# Minibinder design against a Gluconobacter DUF3850 protein

The target is a DUF3850 domain-containing protein from Gluconobacter.

Target sequence: MRRIHELKTAPIYYESVVLRQKTAEVRLDDRGYQVGDLVELYPWTEALGRIGTNSIVREITFILHADEGPWLSPGHVMLCFGDPA

Starting binder sequence: MKDKEGLKVFIYVAEEKGELVFYIVAYDKNGKEVFAEKGSLTDEAVNKSLEKLKKFLSEEYGVKDAEEAKEFLRKKSYFNSEEAEKIVDKIQ

All structures and effects on binding come from a computer model's assessment of the interface, not from measurement.

## Candidate 1

Mutating the binder's Phe10 to Ile, Tyr12 to Asn and Glu33 to Gln is predicted to impair binding. In the parent sequence, the first-strand rings of Phe10 and Tyr12 rest on target Pro11 and Ile51 respectively, while loop residue Glu33 hydrogen-bonds to the backbone of target Glu46 and Ala47. Losing the rings may cost nonpolar contact, but the candidate has no reliable docked structure to check.

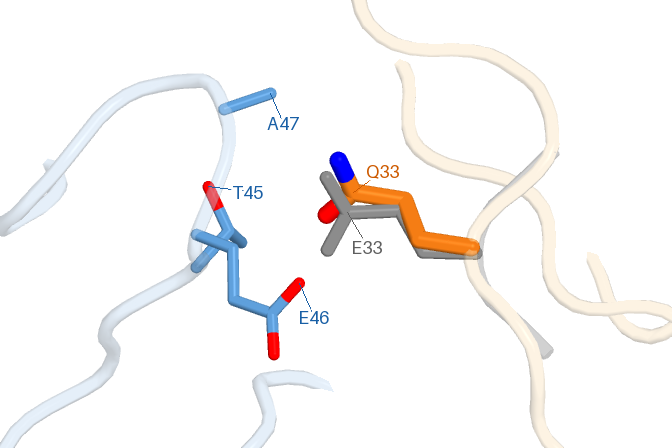
Glu33 to Gln beside target Thr45, Glu46 and Ala47, with the old side chain gray, the new one orange and target residues blue. Only one of the repeated predictions is pictured each time, with dashes for its possible hydrogen bonds; the description keeps to bonds found in a majority of the models.

## Candidate 2

Ala14 to Asp, Glu16 to Gly and Asp89 to Glu leave predicted binding about the same, so the parent sequence stays. On the first strand, Asp14 meets target Gly52 and hydrogen-bonds to the backbone of target Thr53, while Gly16 gives up a hydrogen bond to the target's Gly52 backbone. Gain and loss may cancel. Position 89, in the third helix, makes no lasting contact.

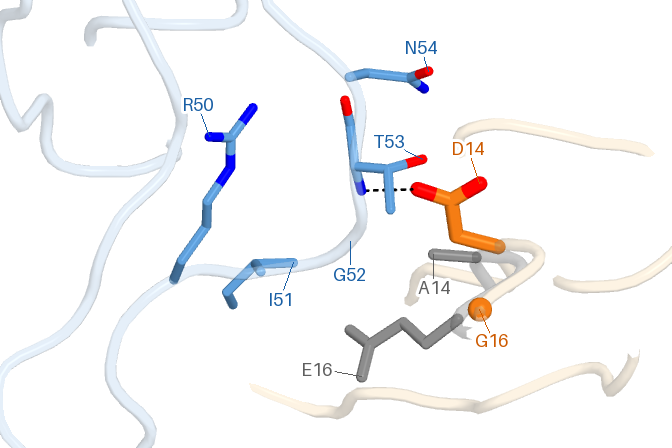
Ala14 to Asp and Glu16 to Gly along target Arg50 through Asn54.

## Candidate 3

Together, Phe10 to Tyr, Glu15 to His and Tyr27 to Lys are predicted to impair binding. Beforehand, binder Glu15 only grazes target Thr53, and second-strand Tyr27 brushes target Ala10, Pro11 and Thr45. A new hydroxyl and a new charge near the target's nonpolar Pro11, where Phe10 sits, may be unfavorable, although the candidate's placement is uncertain.

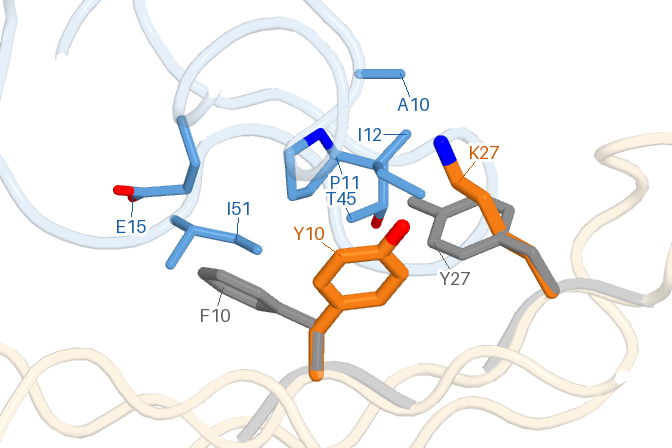
Phe10 to Tyr and Tyr27 to Lys, overlaid on the parent's pose near target Ala10, Pro11 and Thr45.

## Candidate 4

The combination of Lys8 to Leu, Phe10 to Tyr and Lys38 to Gln is predicted to impair binding. The parent's Lys8 lies against target Ile12, and third-strand Lys38 against target Leu48, plausibly through their hydrocarbon stems. No dependable complex emerges. Sharing Tyr10 with candidate 3 casts suspicion on the hydroxyl without isolating it.

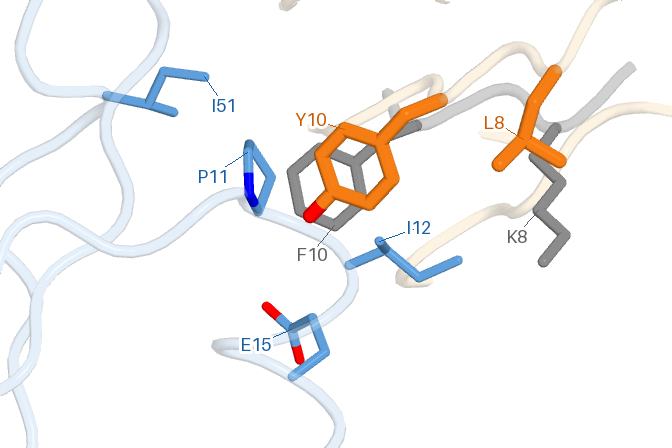
Phe10 to Tyr and Lys8 to Leu near target Pro11 and Ile12.

## Candidate 5

Tyr12 to Ala with Glu16 to Ser is predicted to improve binding, and both enter the parent sequence. Ala12 keeps only a trace of contact with target Ile51, and Ser16 loses the hydrogen bond to target Gly52. The binder's loop residue Tyr78 trades its packing and hydrogen bond with target Glu15 for contact with target Ile12. These changes are mostly losses and do not readily explain the gain.

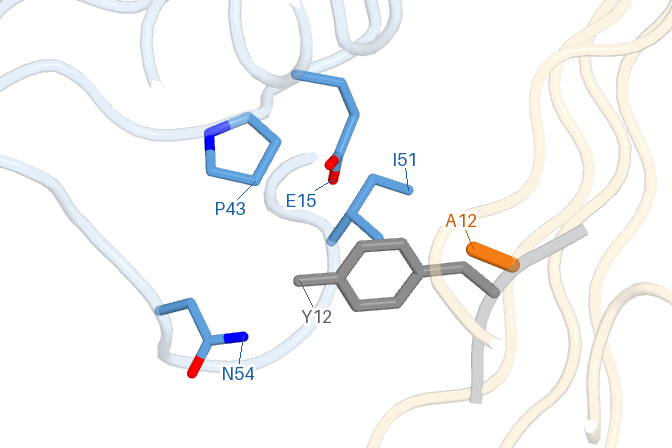
Tyr12 to Ala among target Glu15, Pro43, Ile51 and Asn54.

## Candidate 6

Changing Tyr23 to Phe, Val25 to Ile and Lys38 to Ser is predicted to impair binding severely. All three original residues face one target loop: second-strand Tyr23 covers its Leu48 and Ile51, Val25 its Thr45, and Lys38 its Leu48. The candidate cannot be placed with confidence, perhaps because the mutations together reshape a closely fitted surface.

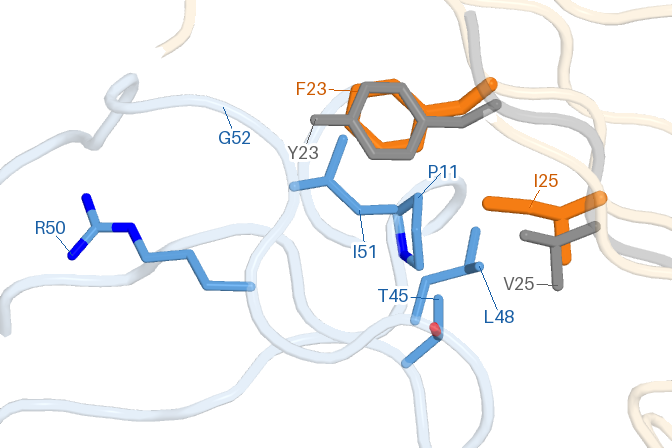
Tyr23 to Phe and Val25 to Ile facing target Thr45, Leu48 and Ile51.

## Candidate 7

Ser16 to Gly and Lys38 to Pro are predicted to impair binding greatly. Ser16 has no stable contact to lose, whereas Lys38 leans on target Leu48. Proline lacks the backbone NH used in strand pairing, so it may distort the third strand. The new contacts are unresolved.

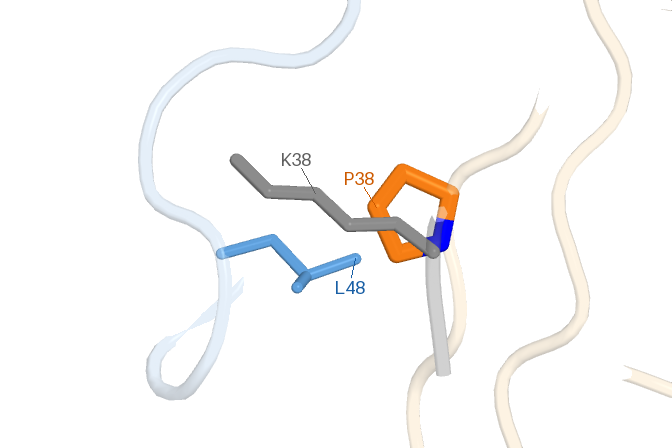
Lys38 to Pro next to target Leu48.

## Candidate 8

This candidate carries Ala12 to Tyr, Lys38 to Pro and Tyr78 to Leu, and is predicted to impair binding sharply. The replaced residues meet target Ile51 (faintly), Leu48 and Ile12 respectively, and no trustworthy arrangement is found afterward. The strand proline, shared with candidate 7, is a likely but unproven cause.

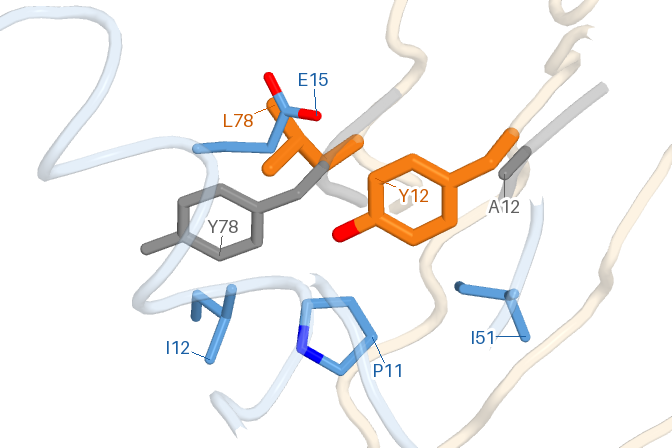
Ala12 to Tyr and Tyr78 to Leu around target Pro11, Ile12, Glu15 and Ile51.

## Candidate 9

Pairing Glu33 to Asn with Ala36 to Trp is predicted to impair binding heavily. In the parent sequence, Glu33 touches target Thr45 and Glu46 and bonds to that loop's backbone, while third-strand Ala36 sits against target Leu48. Tryptophan may not fit where a methyl group already reaches the target, though the resulting geometry is uncertain.

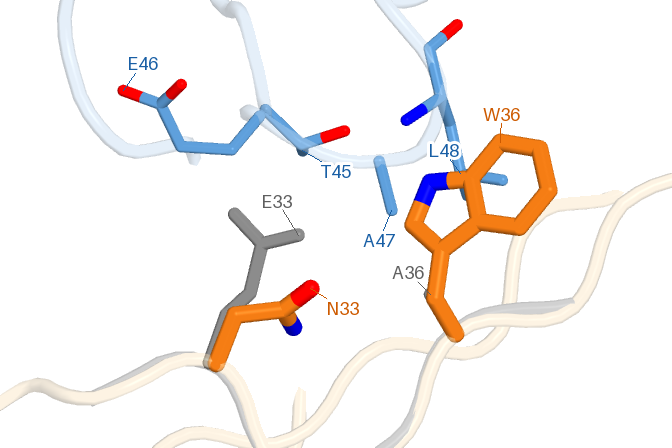
Glu33 to Asn and Ala36 to Trp, overlaid on the parent's pose beside target Thr45 through Leu48.

## Candidate 10

Lys8 to Asp, Ala36 to Val and Lys38 to Leu are predicted to impair binding by a wide margin. No convincing complex forms. Asp8 puts a short, charged group where lysine meets target Ile12, and the branched Val36 and Leu38 may crowd target Leu48. Either change could account for the loss.

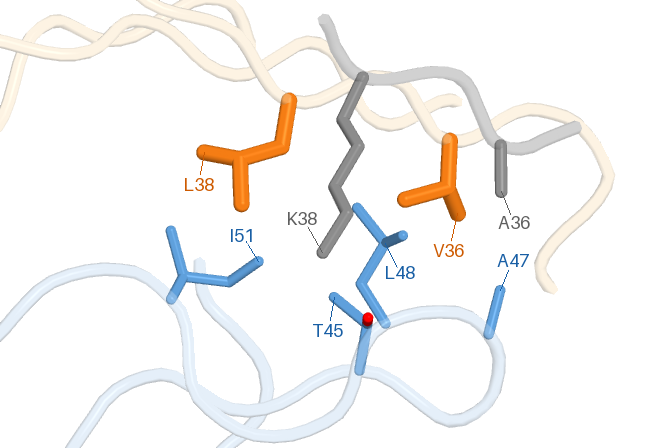
Ala36 to Val and Lys38 to Leu around target Ala47 and Leu48.

## Candidate 11

Mutating Tyr27 to Val and Glu33 to Asn is predicted to impair binding strongly. Valine removes a ring that skims target Pro11 and Thr45, and asparagine shortens the side chain reaching the backbone of target Glu46 and Ala47. The binder's new position is unclear. Asn33 also appears in candidate 9, but neither case separates it from its partner.

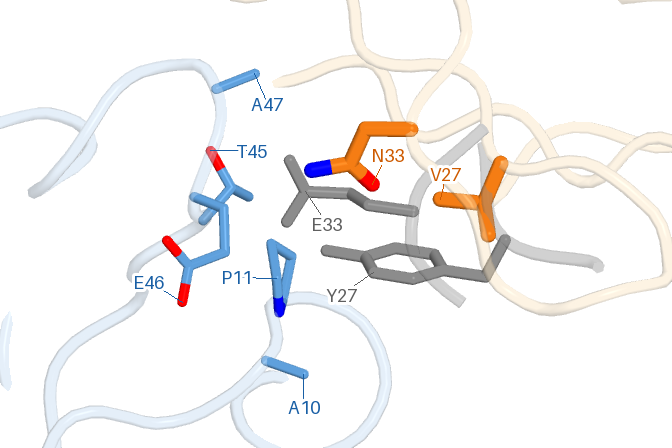
Glu33 to Asn and Tyr27 to Val near target Pro11, Thr45, Glu46 and Ala47.

## Candidate 12

With Glu33 to Ala, Glu37 to Asp and Tyr78 to Phe, predicted binding is essentially unchanged, and the parent sequence is retained. Ala33 loses the hydrogen bonds to the target backbone, suggesting that they are dispensable here. Asp37 still grazes target Leu48, and Phe78 keeps the contact with target Ile12.

Elsewhere, Val25 leaves target Thr45 and Phe10 shifts from target Ile12 to Ile51. A new backbone-to-backbone hydrogen bond between binder Glu15 and target Thr53 may offset the losses.

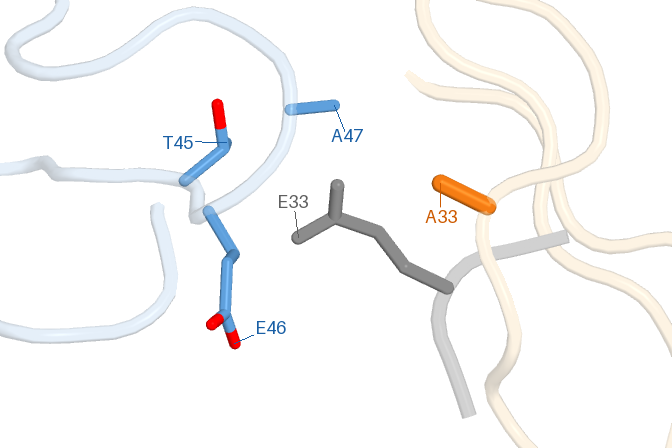
Glu33 to Ala beside target Thr45, Glu46 and Ala47.

## Candidate 13

Introducing Phe10 to Trp, Tyr27 to His and Glu33 to Ile is predicted to impair binding drastically. The parent's Phe10 nestles against Pro11, Ile12 and Glu15 of the target helix, where a larger ring may not fit. The other mutations alter residues beside target Thr45, and without a credible structure the effects cannot be disentangled.

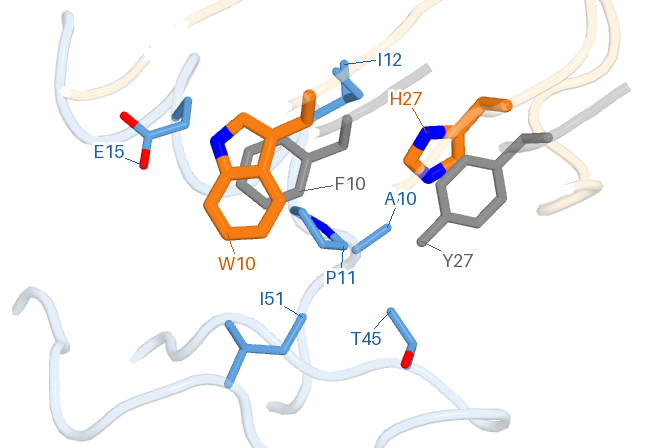
Phe10 to Trp and Tyr27 to His near target Pro11, Ile12, Glu15 and Thr45.

## Candidate 14

Ala14 to Met, Ser16 to Glu and Glu37 to Leu are predicted to improve binding, giving a new parent sequence. Where alanine only skims target Gly52, the longer, nonpolar Met14 reaches target Ile51. Glu16 recovers its packing and hydrogen bond at target Gly52, while position 37 stays marginal. Tyr27 gains contact with target Ala10 and Tyr78 with target Glu15, as Lys38 leaves target Leu48. Fuller coverage of target Ile51 and Gly52 plausibly drives the gain.

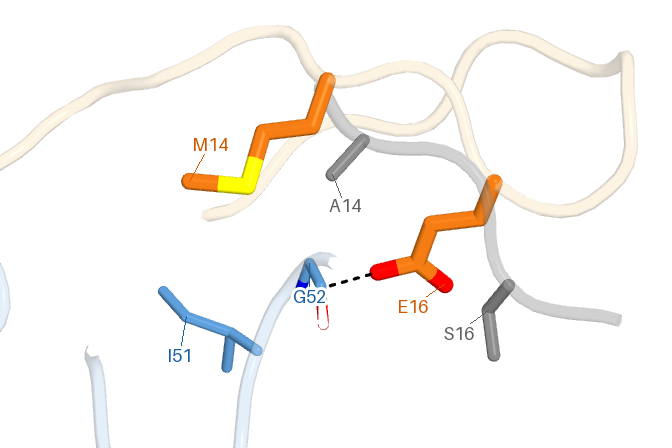
Ala14 to Met and Ser16 to Glu beside target Ile51 and Gly52.

## Candidate 15

Combining Lys4 to Glu with Tyr23 to Phe is predicted to impair binding. Loop position 4 has no lasting contact either way. Phe23 holds target Ile51 but loses Leu48, Tyr27 leaves target Ala10, and Glu33 approaches the like charge of target Glu46. These costs appear to outweigh new contacts of Met14 with target Gly52 and Lys38 with target Leu48. Location makes Phe23 the likelier cause.

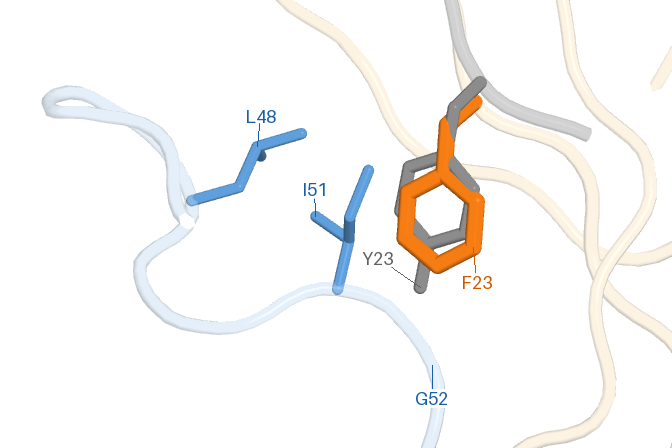
Tyr23 to Phe facing target Leu48, Ile51 and Gly52.

## Candidate 16

Ala12 to Tyr, Gly31 to Lys and Leu37 to Glu are predicted to improve binding greatly, and all pass into the parent sequence. Neither Ala12 nor loop residue Gly31 steadily engages the target beforehand. Tyr12 now bridges target Pro11 and Ile51 and hydrogen-bonds to target Glu15, a role suited to a ring with a polar tip. Lys31 lies against target Ile12 and Tyr13, while Glu37 remains peripheral.

Lys8, Met14 and Tyr27 gain contacts with target Ile12, Gly52 and Pro11 respectively, while Tyr23 leaves target Leu48 and Tyr78 leaves target Ile12. Broader coverage of the target helix probably explains the improvement.

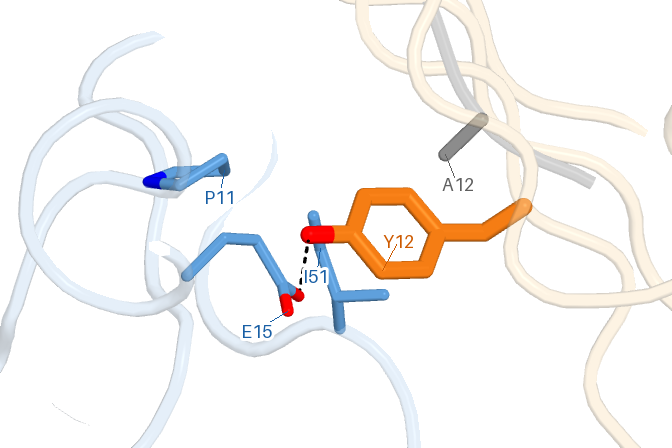
Ala12 to Tyr among target Pro11, Glu15 and Ile51.

## Candidate 17

Leu20 to Asn, Tyr78 to Leu and Ile87 to Phe make little difference to predicted binding and are not kept. Positions 20 (second strand) and 87 (third helix) have no persistent target contact. Leu78 still touches target Glu15 without tyrosine's hydrogen bond, suggesting that this bond adds little.

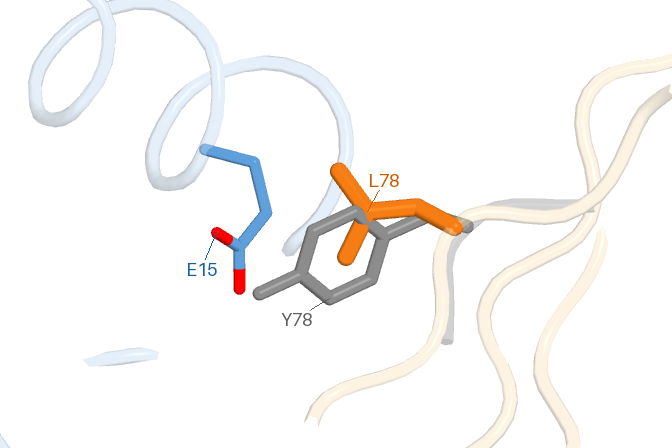
Tyr78 to Leu next to target Glu15.

## Final design

The best design overall is candidate 16: MKDKEGLKVFIYVMEEKGELVFYIVAYDKNKKEVFAEKGSLTDEAVNKSLEKLKKFLSEEYGVKDAEEAKEFLRKKSYFNSEEAEKIVDKIQ

It is predicted to bind far better than the starting binder. Because positions 12, 16 and 37 return to their original residues, the net gain belongs to Ala14 to Met and Gly31 to Lys together, with neither tested alone.

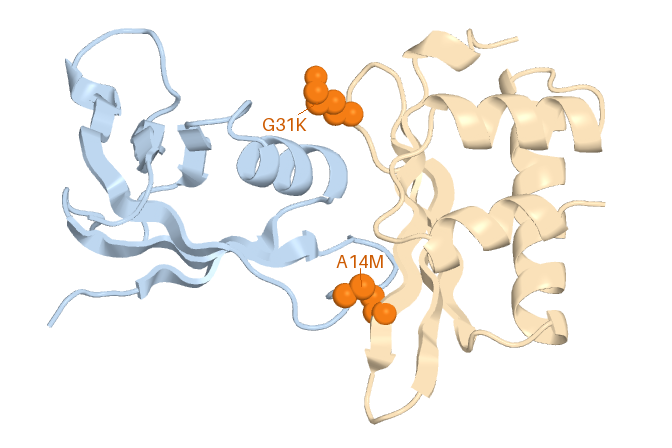
The final complex, with the target pale blue, the binder pale orange and the side chains that differ from the start as orange spheres.

## What this target wants

The predictions favor a binder sheet that spans the target's helix around Pro11 to Glu15 and its loop from Thr45 to Gly52. Against the helix they favor aromatic side chains at binder positions 10, 12 and 27, flanked by the long Lys8 and Lys31. Against the loop they favor Tyr12, Tyr23 and a flexible, nonpolar Met14 around target Ile51, with Glu16 bonding to the target's Gly52 backbone. A compact Val25 meets target Thr45, and a small Ala36 and unbranched Lys38 meet target Leu48. The hydrogen bonds from binder Glu33 and Tyr78 appear optional.

The predictions disfavor proline in the third strand, extra bulk at position 36, and replacement of Phe10, Tyr23 or Tyr27. Each of these cautions is inferred from candidates carrying more than one mutation.